Mutating a nanobody against a peptidoglycan binding-like domain

The target was a peptidoglycan binding-like domain-containing protein from Alphaproteobacteria, possibly just one domain of it.

Target sequence: MTRLTKPVGQAVQNQPGDARYVQFLLNEWRALRGMEALAVDGIVGPLTNAAIRAFQQAETGLVDGQVDRDGPSIKKLEALHIATIVAHVNPIDPYSIHSGLPPVLGTLTPERMADHYLDELRKAQG

Starting nanobody, numbered sequentially along the chain: QVQLVESGGGLVQAGGSLRLSCAASGSPISLYAIGWYRQAPGKQRELVAAIFFSGSTVYADSVKGRFTLSRDNAKNTVYLQMNSLKPEDTAVYYCNVLFSSLYWGQGTQVTVSS

In silico complex, binder last:
Amino acid sequence: MTRLTKPVGQAVQNQPGDARYVQFLLNEWRALRGMEALAVDGIVGPLTNAAIRAFQQAETGLVDGQVDRDGPSIKKLEALHIATIVAHVNPIDPYSIHSGLPPVLGTLTPERMADHYLDELRKAQG
Amino acid sequence: QVQLVESGGGLVQAGGSLRLSCAASGSPISLYAIGWYRQAPGKQRELVAAIFFSGSTVYADSVKGRFTLSRDNAKNTVYLQMNSLKPEDTAVYYCNVLFSSLYWGQGTQVTVSS
């Protein structure tokens, strides 16, 4: 289950926290493609709508301008971020970074670090 | 768009302390998780410590117990307090949005003499 509470995009009631989360996730994809970052402001205007459609055209193939709760767009955005985090967390020793958080079962794996990151990111957006 | 500028590096004797600053402009720093990275000559850039949105922190084993991250939202700045410094801590230190390929600054040189 993804971390969106409501859809984000064209012709929907945009919740600001969901919108900021989508904008943030879009910015890493945009950076990899040499595009300028969106303002992470929770306002879904022409720039954010165009970014959603461009992402869909490139990555999902279903271009409706809407990032649905549990839909292919949000799943692909989150999957991209998880892969990016996994690739960046100490590739020689992925378990060498220890959390200041109470451990559940010990040291965080790169995948659990990535999930924790996305949980914290979504909470921070309100 | 957030911009991050590092400062506070310098030359210090082994066992000494430095505090690095990562000052943000263009956006509130509280909207980002921030990572400190370092790169010694001829080595890959490595994550040293990170502070998440909640203020929780993680540290590389090599610095745990010696380095402490903190965030001051009023000053829009993240600080890396570096204590008990060793010559192997010598590197250029960078801050960035955690796990981002964006926002790299010029870095700040830390040199620890024996």

All structures and binding effects here were computed, not measured.

The first candidate, Y59N in CDR2, was compared with the starting nanobody and its predicted binding was judged better. Y59 had formed a backbone-to-backbone hydrogen bond with target H98, whereas N59 only grazed target S96. The nanobody shifted: its V97 gained packing against target F24, while its L98 lost contact with target Y117 and its S101 lost a backbone hydrogen bond to target E28. The benefit may have come from that repositioning. This became the baseline, meaning the best design so far.

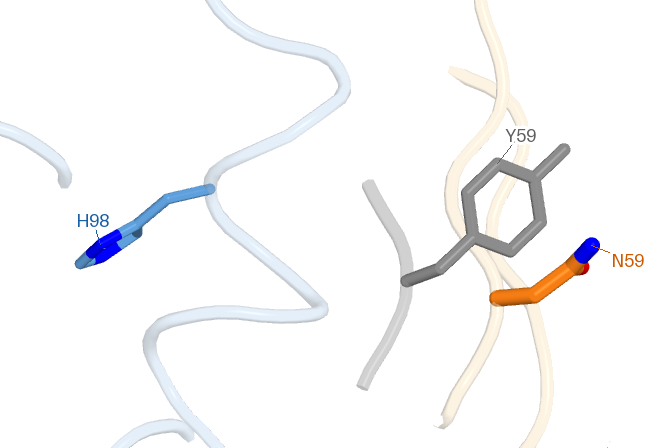
Y59N near target H98, with the old side chain in gray, the new one in orange and target residues in blue. Each close-up shows one of several predicted models, with close polar atoms joined by dashes; a bond that most other predictions lack is treated as absent in the text.

Relative to the baseline, S100L in CDR3 was predicted to bind worse. S100 had hydrogen-bonded to target E28, and with leucine there the nanobody could not be placed reliably. A greasy side chain cannot donate a hydrogen bond to a carboxylate, which plausibly explained the loss. Serine stayed.

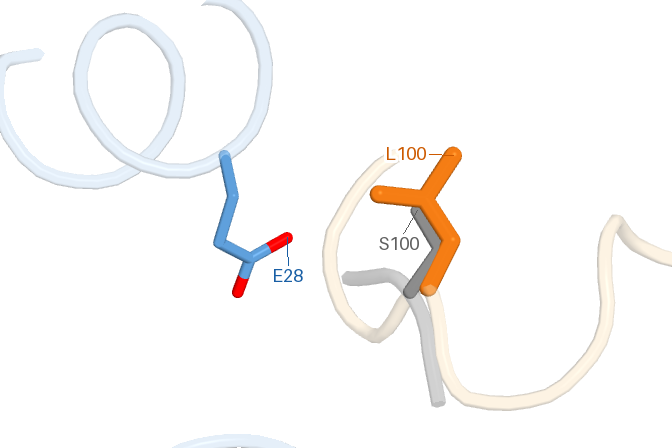
S100L with target E28.

With F99S applied in CDR3, binding was predicted to be roughly maintained. The phenylalanine had lain against target I85, H88, V89 and Y117. Serine instead made a backbone hydrogen bond to target H88, in a different binding pose. That arrangement may have compensated for the missing ring, but it offered no clear gain and was not adopted.

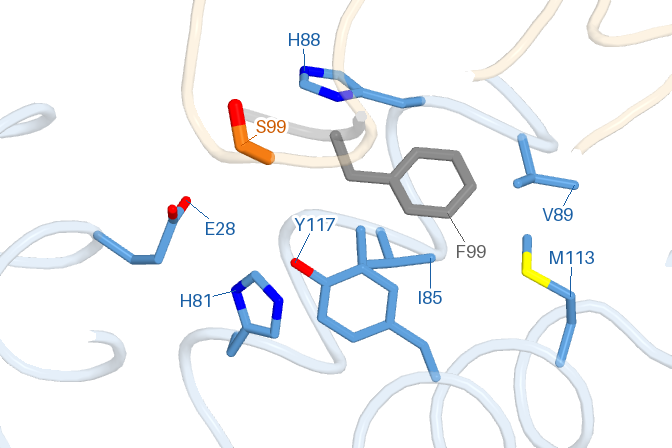
F99S with target residues including I85, H88, V89 and Y117.

On the next prediction, F99Y would make binding weaker. Tyrosine kept the same packing partners and added a backbone hydrogen bond to target H88, and a shift in pose brought nanobody L98 against target Y117. These contacts did not account for the decline. Perhaps a hydroxyl at the tip of a full-sized ring fitted this largely nonpolar patch poorly. F99 was retained.

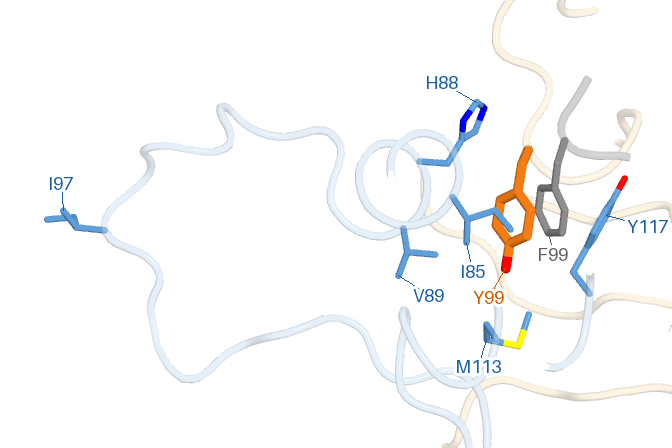
F99Y with target residues including I85, H88, V89 and Y117.

The F53V candidate, in CDR2, was assessed against the baseline and its modelled binding was judged far worse. F53 had rested on target Y117, E120, L121 and A124, a stretch of helical surface, and valine left no dependable pose. A short, branched side chain presumably could not cover what the flat ring had. The mutation was discarded.

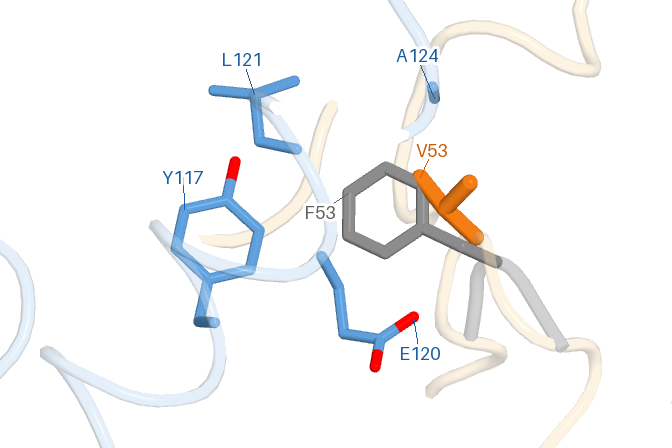
F53V with target Y117, E120, L121 and A124.

Compared with the baseline, S101E in CDR3 was predicted to bind better. The serine had only brushed target E28 and A31, while glutamate formed a hydrogen bond to target H88. Its extra reach and its carboxylate, a good acceptor for a histidine NH, likely turned a nearly idle position into a useful one. The baseline now carried Y59N + S101E.

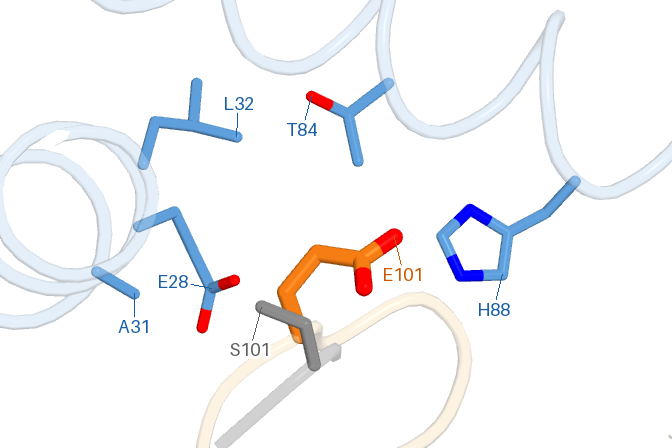
S101E with target residues including E28, A31 and H88.

With L31I + F52L + V58G applied, one in CDR1 and two in CDR2, predicted binding was greatly enhanced. Nanobody position 31 kept its backbone hydrogen bond to target Q125. F52 had contacted target G100 and L101, whereas L52 sat against target P102 and L105. V58 had packed against target I97, while G58 lay only loosely beside target G100, L101 and P102.

The pose moved too. Nanobody framework residue L47 gained contact with target G100 and L101, and nanobody L98 with target L101, while nanobody A33 lost its packing against target Y117. Smaller CDR2 side chains may have let the target's loop settle more snugly, but no single mutation could be credited. All three entered the baseline.

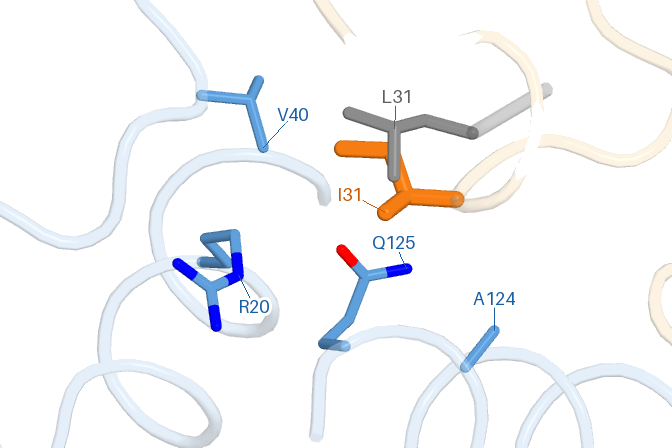
L31I, one of the three mutations, with target R20, V40, A124 and Q125.

According to the prediction, I31L + N59Y + E101S would make binding much weaker. These reversions left only F52L + V58G on the starting sequence. L31 kept the backbone hydrogen bond to target Q125 and also packed against it. Y59 made a backbone-to-backbone hydrogen bond with target G100, which N59 had merely grazed. S101 traded the glutamate's bond to target H88 for a backbone bond to target E28. Losing the histidine contact may have contributed, though the changes were not separated. Evidently the remaining CDR2 pair was not sufficient alone, and the baseline stood.

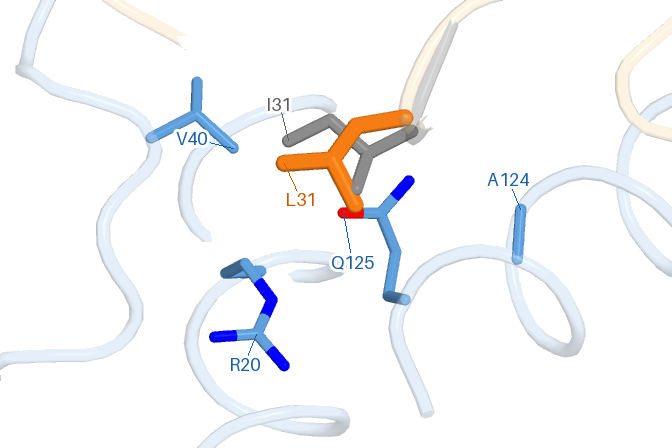
I31L, one of the three mutations, with target R20, V40, A124 and Q125.

The F53Y candidate was set against the baseline, and its computed binding was judged far worse. Of the phenylalanine's partners, target Y117, E120, L121 and A124, tyrosine held on to only A124. Nanobody L52 also lost target L105, and nanobody F99 lost target M113. The added hydroxyl apparently kept the ring from seating, so being aromatic was not enough. F53 remained.

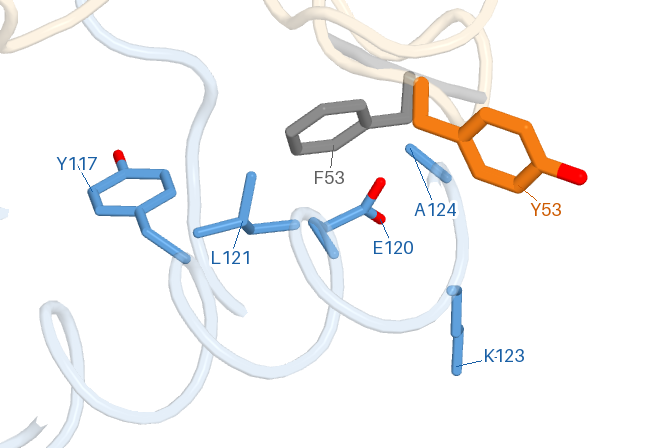
F53Y with target Y117, E120, L121, K123 and A124.

Relative to the baseline, Y103H at the end of CDR3 was expected to bind much worse. Y103 had made only glancing contact with target N27, E28 and A37. Histidine made no consistent contact, and the pose shifted. So little lost contact hardly explained so large a drop, although the tyrosine may have helped support CDR3. It was kept.

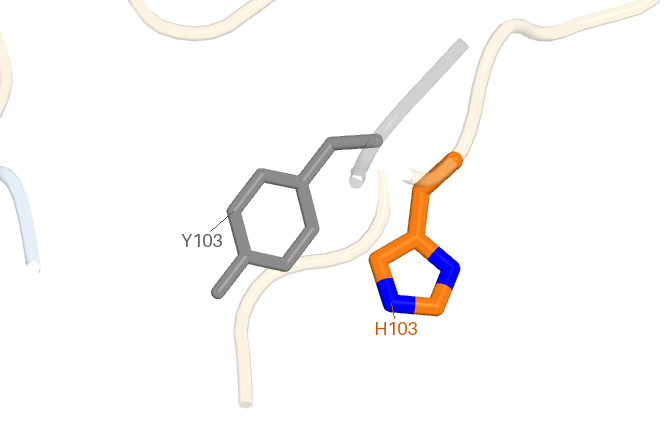
Y103H, with the old nanobody overlaid on the new pose and no target residue near enough to draw.

With A33W + L98N + L102H applied across CDR1 and CDR3, binding was expected to be sharply reduced. Nanobody A33 had been just within reach of target Y117. Nanobody L98 had packed against target L101 and made a backbone hydrogen bond to target Y117, and nanobody L102 had rested on target N27 and A31. No reliable pose emerged for the candidate. The bulky tryptophan could have crowded the interface, or the polar replacements could have spoiled the leucines' packing. The effects could not be told apart, and none of the mutations was kept.

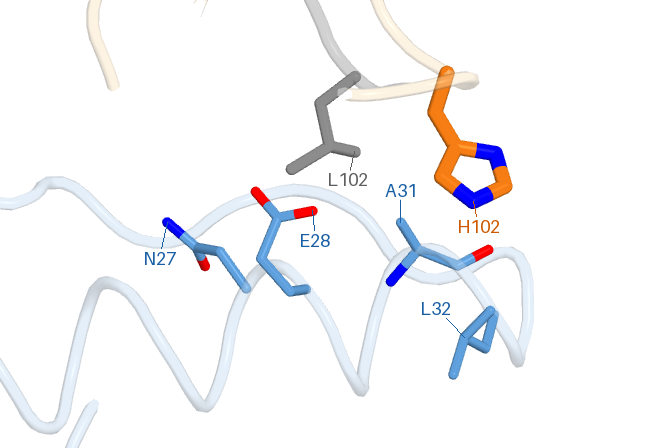
L102H, one of the three mutations, overlaid on the baseline pose with target N27, E28, A31 and L32.

Going by the prediction, I31V in CDR1 would make binding much weaker. Both residues made the same backbone hydrogen bond to target Q125, so the contacts gave no explanation. Valine is just one methylene smaller, which suggested a sensitivity to side-chain shape here. Isoleucine stayed.

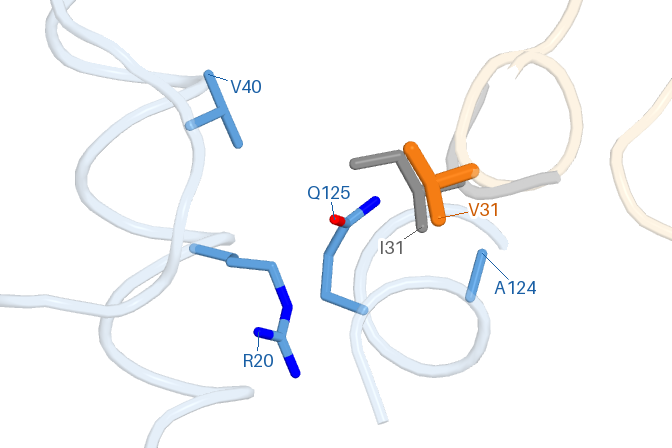
I31V with target R20, V40, A124 and Q125.

F53V was tried again, now against the updated baseline, and its predicted binding was judged far worse. This time the candidate could be placed, but valine reached only target A124, giving up target Y117, E120 and L121. That supported the idea that it was too small for this surface, and it was again rejected.

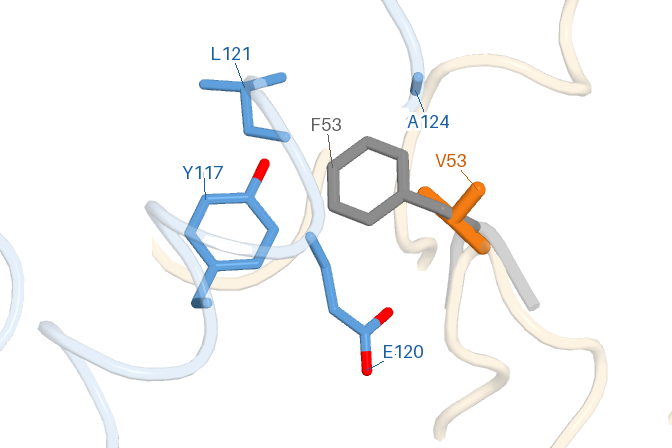
F53V in the updated background, with target Y117, E120, L121 and A124.

Next to the baseline, I31S + A50T + S56M, in CDR1 and CDR2, was predicted to bind much worse. Nanobody I31 and A50 had made backbone hydrogen bonds to target Q125 and G100 respectively, and nanobody S56 had skimmed target P102. The candidate had no trustworthy pose. Since valine had already fared badly at position 31, the still smaller serine was a suspect, but extra bulk beside the target's loop could also have mattered. The baseline was unchanged.

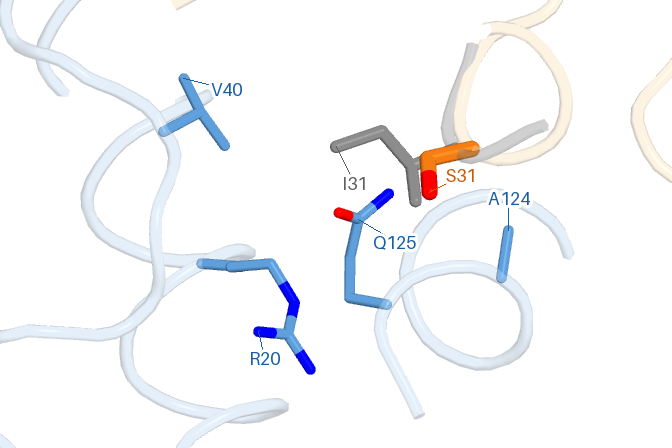
I31S, one of the three mutations, overlaid on the baseline pose with target R20, V40, A124 and Q125.

With L52P applied in CDR2, modelled binding was greatly reduced. Leucine had fitted against target P102 and L105, while proline held no stable contact. The pose shifted, nanobody L47 lost target G100 and L101, and nanobody F99 lost target L101. Proline has little reach, restricts the backbone and lacks an amide NH, so it may have distorted CDR2 as well as removing packing. L52 was retained.

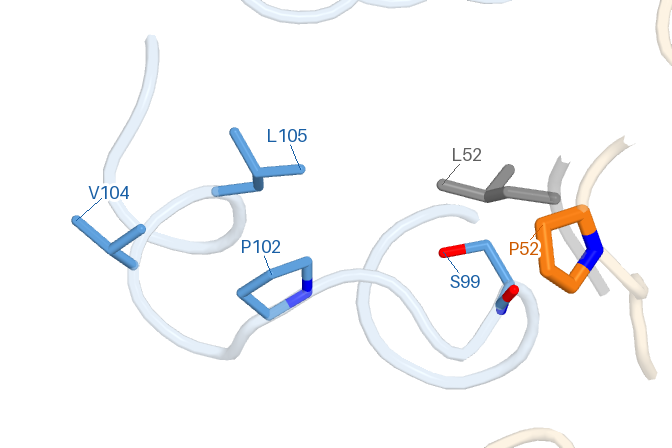
L52P with target S99, P102, V104 and L105.

On this prediction, E101Y in CDR3 would make binding much weaker. The glutamate had hydrogen-bonded to target H88, and tyrosine gave no well-defined pose. A bulky, neutral ring was presumably a poor substitute for a flexible carboxylate beside that histidine. Glutamate stayed.

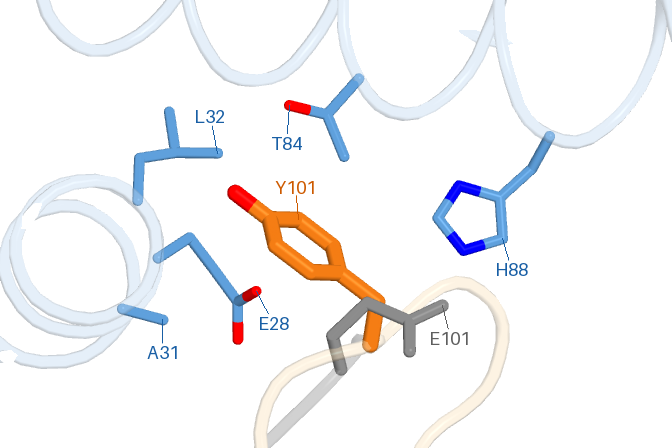
E101Y overlaid on the baseline pose, with target residues including E28, A31 and H88.

The F53R candidate was weighed against the baseline, and its expected binding was judged far worse. Phenylalanine's contacts with target Y117, E120, L121 and A124 gave way to a complex that could not be modelled with confidence. Arginine might in principle have paired with target E120, but this site seemed to need a flat, nonpolar face. It was not adopted.

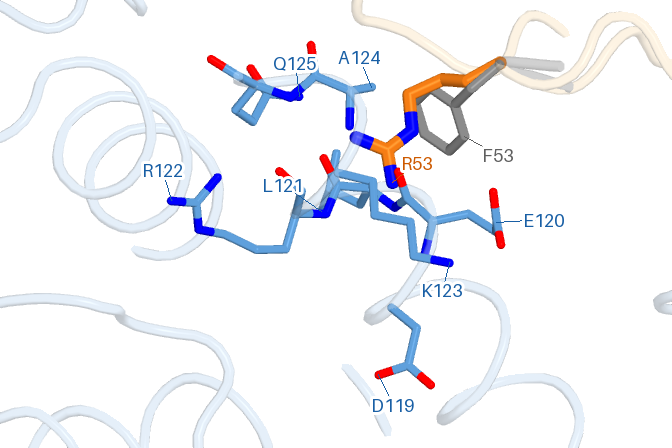
F53R overlaid on the baseline pose, with target residues D119 through Q125.

The best design overall was therefore L31I + F52L + V58G + Y59N + S101E. It was predicted to bind far better than the starting nanobody, with a confidently modelled interface.

Final sequence: QVQLVESGGGLVQAGGSLRLSCAASGSPISIYAIGWYRQAPGKQRELVAAILFSGSTGNADSVKGRFTLSRDNAKNTVYLQMNSLKPEDTAVYYCNVLFSELYWGQGTQVTVSS

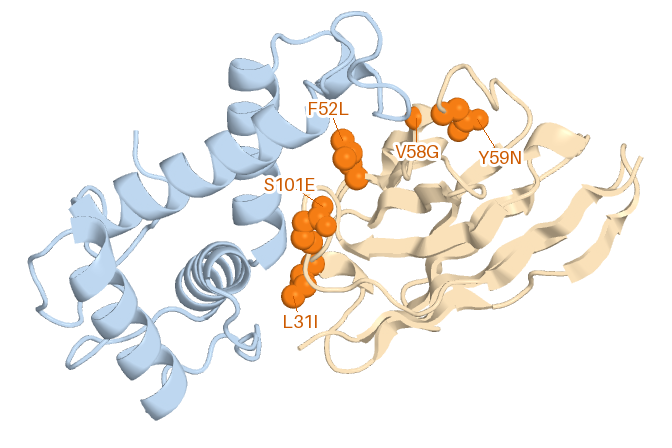
The whole final complex, with the target in pale blue, the nanobody in pale orange and side chains that differ from the start as orange spheres.

For this target, the predictions favored nonpolar coverage of its helices and neighboring loop. The clearest preference was for nanobody F53 on target Y117, E120, L121 and A124, where smaller, hydroxylated and charged replacements all did badly. Nanobody F99 covered target I85, H88, L101, M113 and Y117, though serine had been tolerated there in an earlier background. Nanobody L47, L52 and L98 supplied aliphatic contacts to the target's G100 to L105 stretch, with a backbone hydrogen bond from nanobody A50 to target G100. Nanobody Y32 and V97 met target F24, and nanobody L102 met target N27 and A31.

The favored polar contacts were a small hydrogen-bond donor, nanobody S100, facing target E28, and an acidic acceptor, nanobody E101, facing target H88. The predictions also favored nanobody N59, I31 and Y103 despite their sparse side-chain contacts, while G58 was supported only as part of a combination. They argued against shrinking nanobody position 31, putting proline at 52, replacing F53, adding a ring hydroxyl at 99, or placing leucine at 100, tyrosine at 101 or histidine at 103.